Target, an EthD domain-containing protein from Pseudomonadota: MIKLIIAIKRKSNFTQEEFREYLSTTHAKLVRECPASQKFVRKYVQSYTLPIGIDGRQLDTSSQGFDAASELWFDTTEDMRSFFFNPDYLANVRPDESKFSDMEHCVFFVTEERQII

Starting nanobody binder, numbered sequentially: EVQLVESGGGVVQPGGSLRLSCAASGFTSDYYIDYWYRQAAGIERELIAAIADDGYTIYVDSVKGRFTISRDNSENTMYLQMNSLRAEDTGLYYCARETIRSGGYVIRITIDSWGQGTLVTVSS

Predicted structure:
């Protein structure tokens, strides 16, 4: 089983609140309803950045960094390729991503998990 | 900074054929996906077909068996062979290139370029 991590930078014309609303409702609906997701994606989680440092203090750097991480689990790298190259995904989900994200500043990590705790 | 130029559009009768070309120029990564989209009047652009840099091809159901996407890497040109054309195939056809960039294990995916479009009209 593999996990794809997508670090997302929001489009400059979105506030953090608008971005969270769009990603968690409009975009998430497209992903849930996509037949390719039902076939290949085992788990999908969205994590939203909080303006809080590791010391628990509020940060004042909202213009920098990533606004969310999306995590998708697949059984194999072949299933991941089949999902992202699926016509339903490419037609209905992929075009929506540019509406809320700054695509040039998003990054993708293909990973395997090791549970430590 | 890839520039894309579509050509080959025109007027054809139902059941006819056309071959569209998308000539690319400028620098690009070795990792990319090329797309054909079409836009009918009053409708958003819709995906028709895609071809990855390794030759993997994708078609939407409405064009499977009628359209063939291909690429000539020596001429940096992508093609869409359209057969058995129907009235609903009428529209403005665009090509686009999506570049997959990597720095170490970090991947970025962006659409770098769109063409201006070439018009296809299928009329009796």
């Amino acid at each position: 089983m593999i996990k794809l991590i997508i670090a997302i930078k929001r489009k400059s014309n979105f506030t953090q609140e608008e971005f969270r609303e769009y990603l968690s409702t409009t975009h998430a609906k497209l992903v849930r309803e996509c037949p390719a997701s039902q076939k290949f994606v085992r788990k999908y989680v969205q994590s939203y950045t909080l303006p809080i440092g590791i010391d628990g203090r509020q940060l004042d750097t909202s213009s920098q960094g990533f606004d969310a991480a999306s995590e998708l689990w697949f059984d194999t790298t072949e299933d991941m390729r089949s999902f992202f190259f699926n016509p339903d995904y490419l037609a209905n989900v992929r075009p929506d991503e540019s509406k809320f994200s700054d695509m040039e500043h998003c990054v993708f990590f293909v990973t395997e998990e090791r549970q430590i705790i | 900074e890839v520039q894309l130029v579509e050509s080959g559009g025109g007027v054809v009768q139902p059941g006819g054929s056309l071959r569209l070309s998308c000539a690319a120029s400028g620098f690009t990564s070795d990792y990319y996906i090329d797309y054909w989209y079409r836009q009918a009047a009053g409708i958003e652009r819709e995906l028709i077909a895609a071809i990855a840099d390794d030759g993997y091809t994708i078609y939407v159901d409405s064009v499977k068996g009628r359209f063939t996407i291909s690429r000539d890497n020596s001429e940096n040109t992508m093609y869409l062979q359209m057969n058995s054309l129907r009235a609903e195939d009428t529209g403005l056809y665009y090509c686009a290139r999506e570049t997959i960039r990597s720095g170490g294990y970090v991947i970025r995916i962006t659409i770098d370029s769109w063409g201006q479009g070439t018009l296809v009209t299928v009329s009796s």

Every structure and outcome here is predicted, and none comes from measurement.

## Mutant 1

Problem: In the starting template, binder A52 touches target F85, and binder D54 forms a salt bridge with target R81. Evaluate A52->I + D54->I: better binder, worse binder, or equivalent?

Solution: A worse binder is predicted, with no reliable placement on the target. Losing the charge pair or crowding F85 could be responsible.

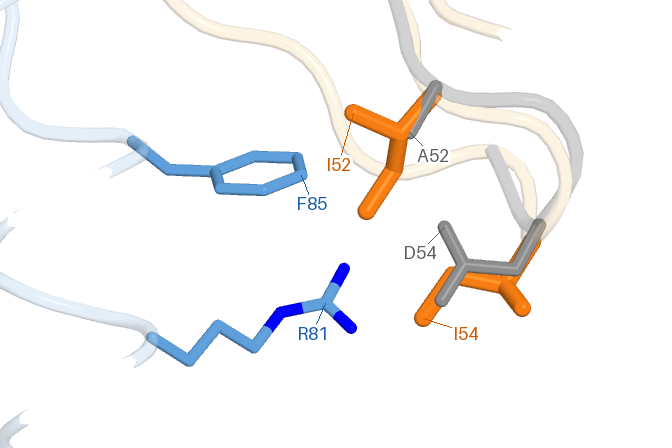
A52->I + D54->I overlaid on the template's pose near target R81 and F85, with old side chains gray, new ones orange and target residues blue. Here and below, any dashes link polar atoms that lie close in one sampled model; only those that persist from model to model count as bonds in the text.

## Mutant 2

Problem: Binder Y35 touches target L90, I58 touches target F85, P87 and L90, and I107 and I109 meet target F108. If the binder carried Y35->A + I58->L + I107->L + I109->L, would binding get stronger?

Solution: No, it is predicted to weaken. The bound arrangement is uncertain, but removing a ring and reshaping three isoleucines may loosen hydrophobic packing.

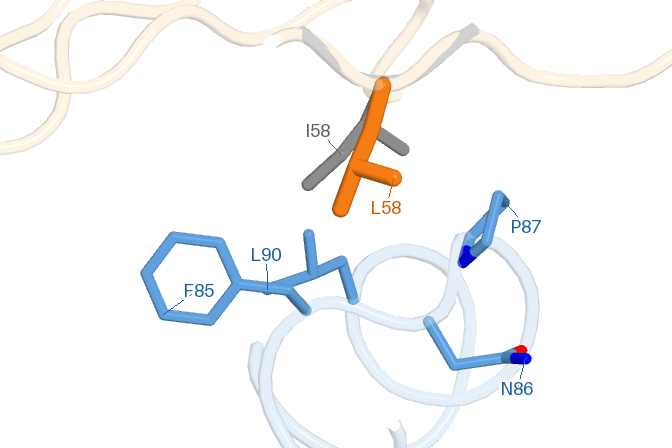
I58->L overlaid on the template's pose near target F85, P87 and L90.

## Mutant 3

Problem: Binder Y35 and I58 share target L90, while D54 and E98 pair with target R81 and R94. Tell me if Y35->F + D54->Y + I58->L + E98->D compromises binding.

Solution: Yes, predicted binding is compromised, and no dependable complex emerges. Removing one acid and shortening the other may disrupt both salt bridges.

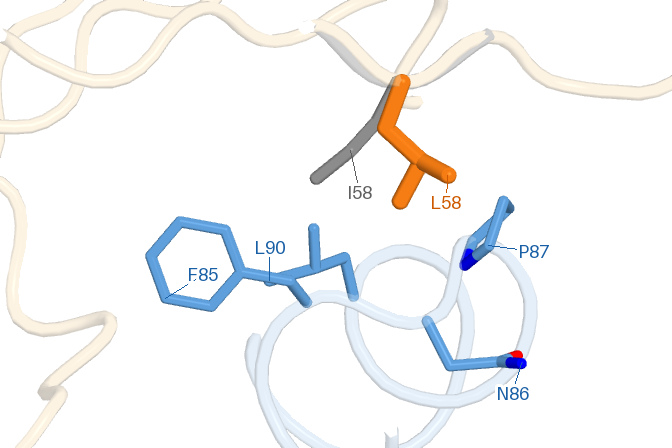
I58->L superimposed on the template's pose beside target F85, P87 and L90.

## Mutant 4

Problem: Binder I58 touches target F85, P87 and L90, V106 touches target V107 and F109, and I107 pairs backbones with target F108. Does I58->T + V106->Y + I107->F strengthen binding?

Solution: Yes, predicted binding strengthens, and this becomes the template. Binder T58 touches target F85 and hydrogen-bonds to its backbone, Y106 keeps valine's partners, and F107 keeps the backbone bond while reaching target V110. The added bond or broader aromatic packing may help.

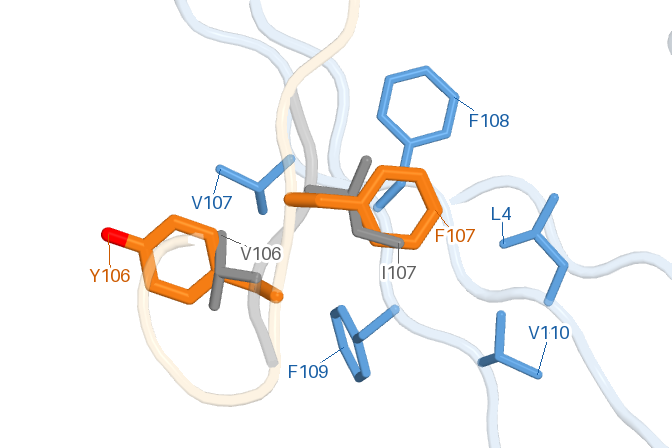
V106->Y + I107->F beside target V107, F108, F109 and V110.

## Mutant 5

Problem: Binder Y56 rests against target R81 and F85, Y105 grazes target F109, and D112 has no stable partner. Evaluate Y56->E + Y105->R + D112->P: better, worse, or equivalent?

Solution: Better, by prediction, so all three changes carry forward. Binder E56 retains target F85 and forms a salt bridge with R81, a plausible source of the gain. R105 and P112 remain peripheral. Elsewhere, binder A50 meets target F85, I111 replaces T110 against target E104, and F107 loses target V110.

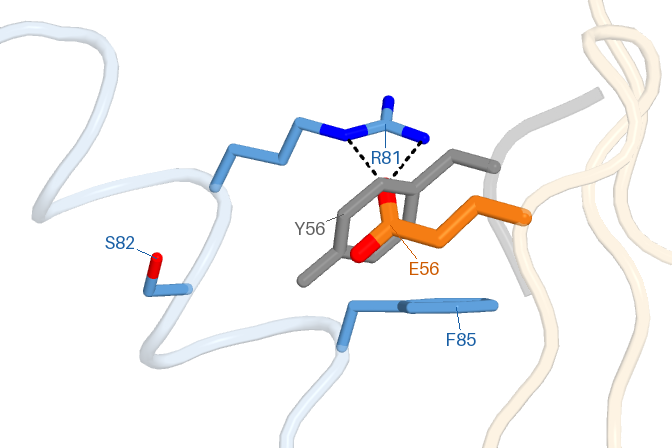
Y56->E beside target R81, S82 and F85.

## Mutant 6

Problem: Binder Y106 lies against target V107 and F109, and I111 against target E104. With Y106->M + I111->D, would binding get stronger?

Solution: Yes, stronger binding is predicted, making this the template. Binder M106 keeps both partners, D111 hydrogen-bonds to target S98, and D111 and I109 both touch target M103. A polar residue may suit position 111, though neither change is tested alone.

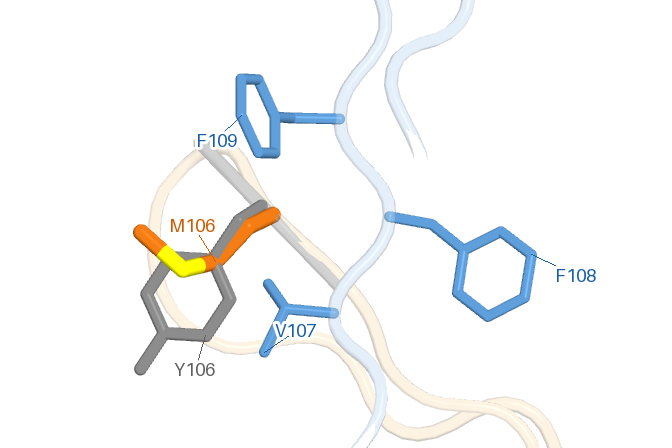
Y106->M beside target V107, F108 and F109.

## Mutant 7

Problem: Binder I33 touches target F85, R105 brushes target F109, and I109 contacts target M103 and F108. Tell me if I33->T + R105->Y + I109->L compromises binding.

Solution: Yes, modelled binding suffers, so the template stays. Binder T33 hardly reaches target F85, Y105 remains marginal, and L109 keeps isoleucine's partners. Reduced cover of F85 may outweigh a new contact between binder R108 and target V107.

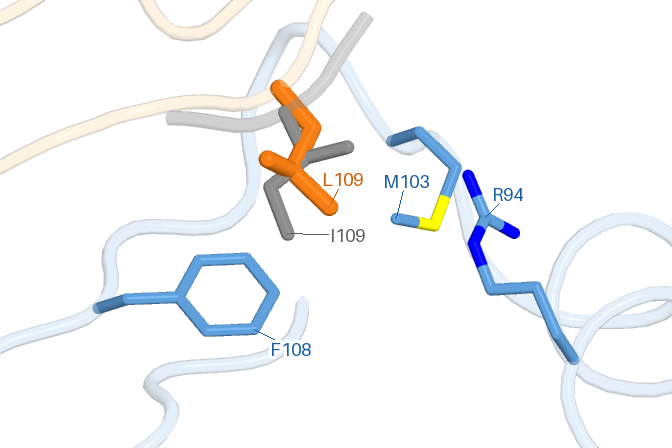
I109->L beside target R94, M103 and F108.

## Mutant 8

Problem: Binder I33 meets target F85, M106 meets target V107 and F109, and I109 meets target M103 and F108. Does I33->T + M106->S + I109->L strengthen binding?

Solution: No, predicted binding gets weaker. Binder L109 holds its contacts, but T33 nearly loses target F85 and S106 loses target V107. The smaller side chains probably bury less hydrophobic surface.

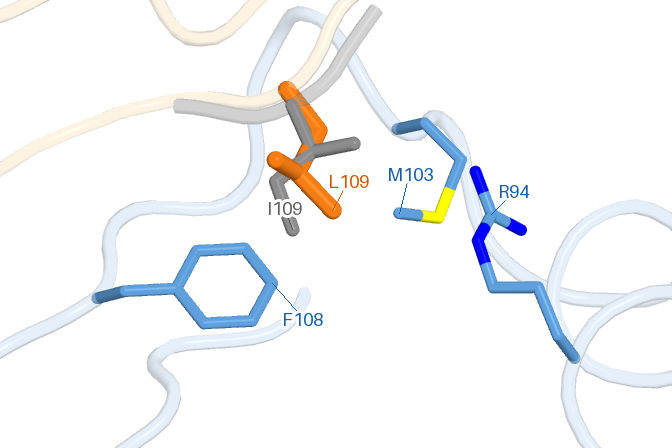
I109->L among target R94, M103 and F108.

## Mutant 9

Problem: Binder M106 sits on target strand residues V107 and F109. Evaluate M106->T: better, worse, or equivalent?

Solution: A better binder is predicted, and it becomes the template. T106 touches the same residues, so contacts alone don't explain the gain. Threonine favors extended backbones and is less flexible than methionine, while its methyl group may supply packing that serine lacks.

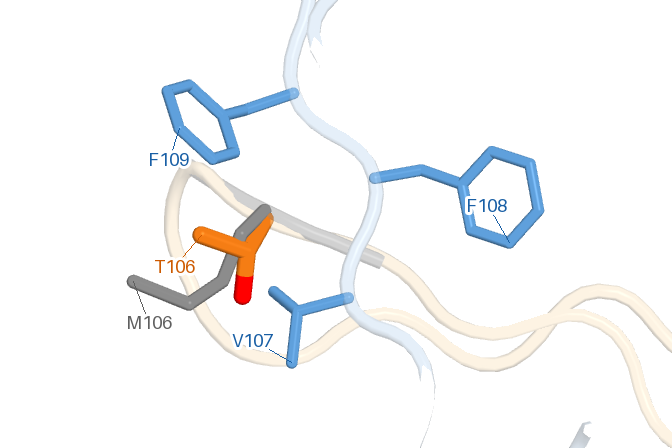
M106->T beside target V107, F108 and F109.

## Mutant 10

Problem: Binder E98 pairs with target R94, and R108 hydrogen-bonds to the target's E104 backbone. Binder Y59 and T110 skim target P87 and R94, respectively. If the binder carried Y59->Q + E98->R + R108->K + T110->D, would binding get stronger?

Solution: No, it is predicted to weaken greatly, with no trustworthy bound structure. A likely cause is the charge reversal at binder position 98, which would repel target R94.

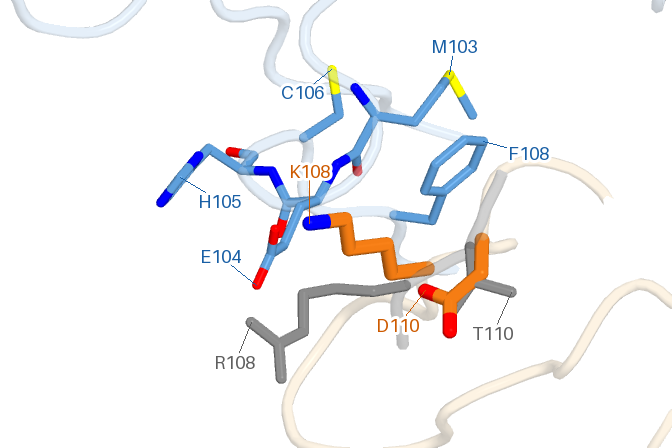
R108->K + T110->D overlaid on the template's pose near target M103, E104 and F108.

## Mutant 11

Problem: Binder R101 and S102 make no lasting target contact, while I109 touches target M103 and F108. Tell me if R101->L + S102->I + I109->L compromises binding.

Solution: Yes, binding is expected to weaken. Binder L101 and I102 stay unengaged, L109 keeps the same partners, and R108 gains target V107, so the contacts offer no clear explanation. Every mutant carrying I109->L has fared worse, hinting that isoleucine's shape matters, though other changes always accompany it.

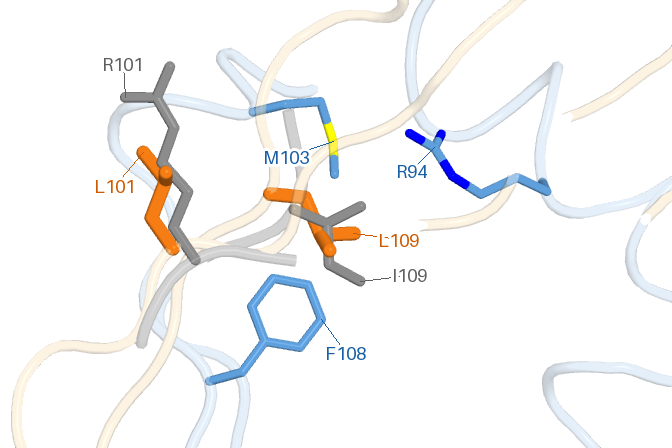
R101->L + I109->L with target R94, M103 and F108.

## Mutant 12

Problem: Binder T58 touches target F85, and R108 bonds to the target's E104 backbone. Does T58->F + R108->N strengthen binding?

Solution: No, predicted binding gets far weaker. Binder N108 keeps the bond and F58 touches target F85 and L90, but binder A50 and E56 lose F85. The bulky ring may shift the interface, at a cost that new contacts, including salt bridges to target K11 and K99, do not repay.

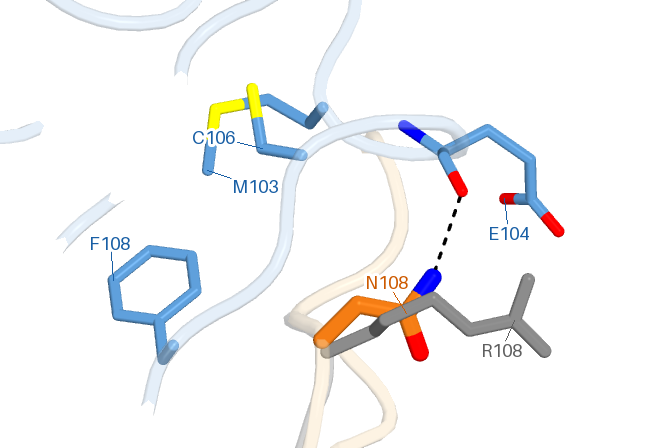
R108->N beside target M103, E104, C106 and F108.

## Mutant 13

Problem: Binder Y35 and T58 touch target L90 and F85, respectively, while F107 and R108 bond to the backbones of target F108 and E104. Evaluate Y35->V + T58->A + F107->H + R108->S: better, worse, or equivalent?

Solution: A far worse binder is predicted. Binder A58 touches target F85 and P87, H107 retains its backbone bond, and R101 pairs with target E104. However, V35 loses target L90 and S108 loses arginine's hydrogen bond, which probably matters more.

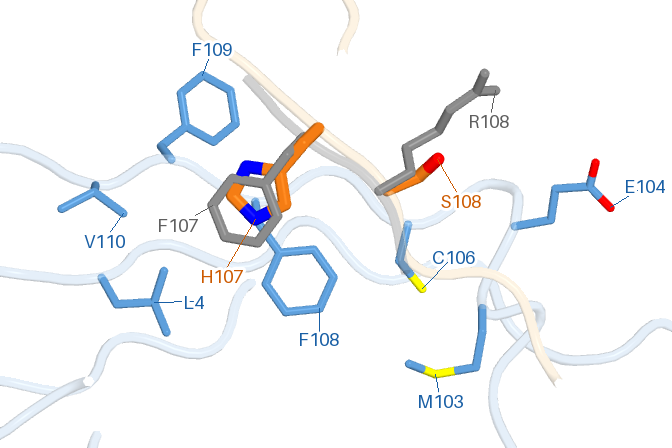
F107->H + R108->S near target M103, E104, C106 and F108.

## Mutant 14

Problem: Binder loop residues Y31, D53, T99 and I100 have no persistent target contacts. With Y31->V + D53->S + T99->Q + I100->T, would binding get stronger?

Solution: Yes, computed binding gets stronger, and this becomes the template. The replacements also lack stable partners, so contacts don't explain it. An effect on loop shape is possible.

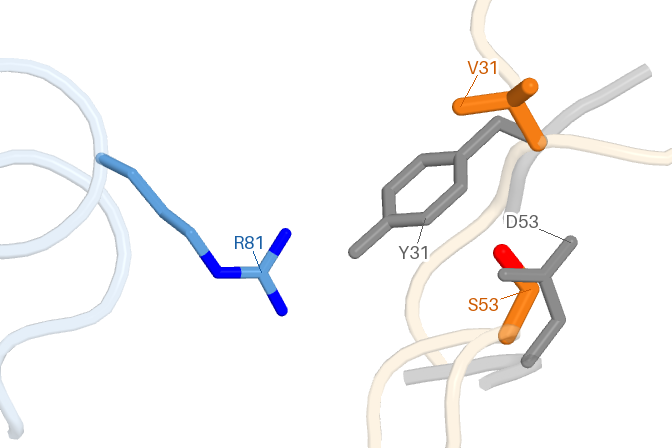
Y31->V + D53->S with target R81.

## Mutant 15

Problem: Binder D54 pairs with target R81, F107 lies along target F108, and T110 grazes target R94 and E104. Tell me if D54->R + F107->Y + T110->I compromises binding.

Solution: Yes, predicted binding is compromised. Binder Y107 keeps phenylalanine's contacts, I110 touches target E104, and D111 pairs with target R94, but R54 loses the salt bridge. A positive charge near target R81 is the likely liability.

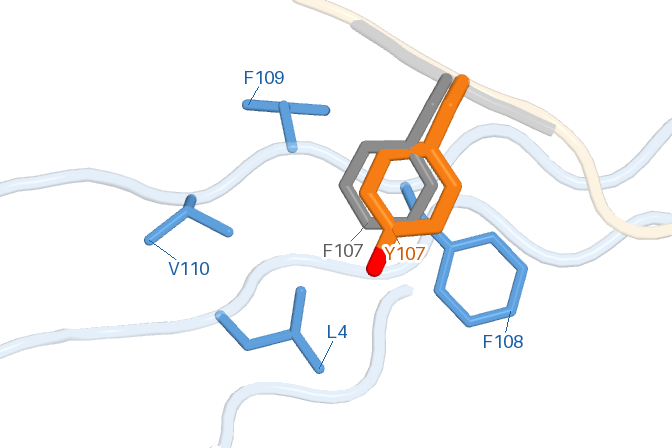
F107->Y beside target L4, F108, F109 and V110.

## What the predictions favor

The best design is mutant 14, predicted to bind far better than the start: EVQLVESGGGVVQPGGSLRLSCAASGFTSDVYIDYWYRQAAGIERELIAAIASDGETTYVDSVKGRFTISRDNSENTMYLQMNSLRAEDTGLYYCAREQTRSGGRTFRITDPSWGQGTLVTVSS

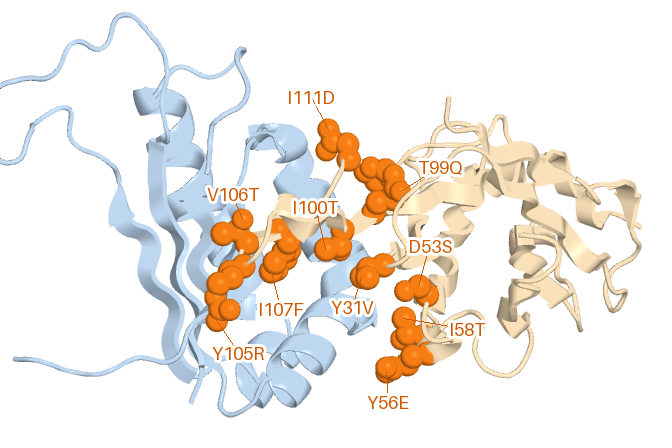
The final complex, with the target pale blue, the binder pale orange and side chains that differ from the start as orange spheres.

On the target's helices, the predictions favor acids facing arginines: binder D54 and E56 at target R81, and binder E98 at target R94. They also favor surrounding target F85 with binder I33 and compact A50, A52 and T58, while binder Y35 and L47 cover target L90.

Along the target's strand, they favor threonine at binder position 106, against target V107 and F109. The best design also pairs binder F107's backbone with target F108, bonds R108 to the target's E104 backbone, and sets I109 and D111 against target M103.

The predictions argue against positive charges at binder positions 54 and 98, a bulky ring at 58, smaller residues at 33, 35 and 108, and leucine at 109. These cautions remain inferences, since each comes from mutants with several changes.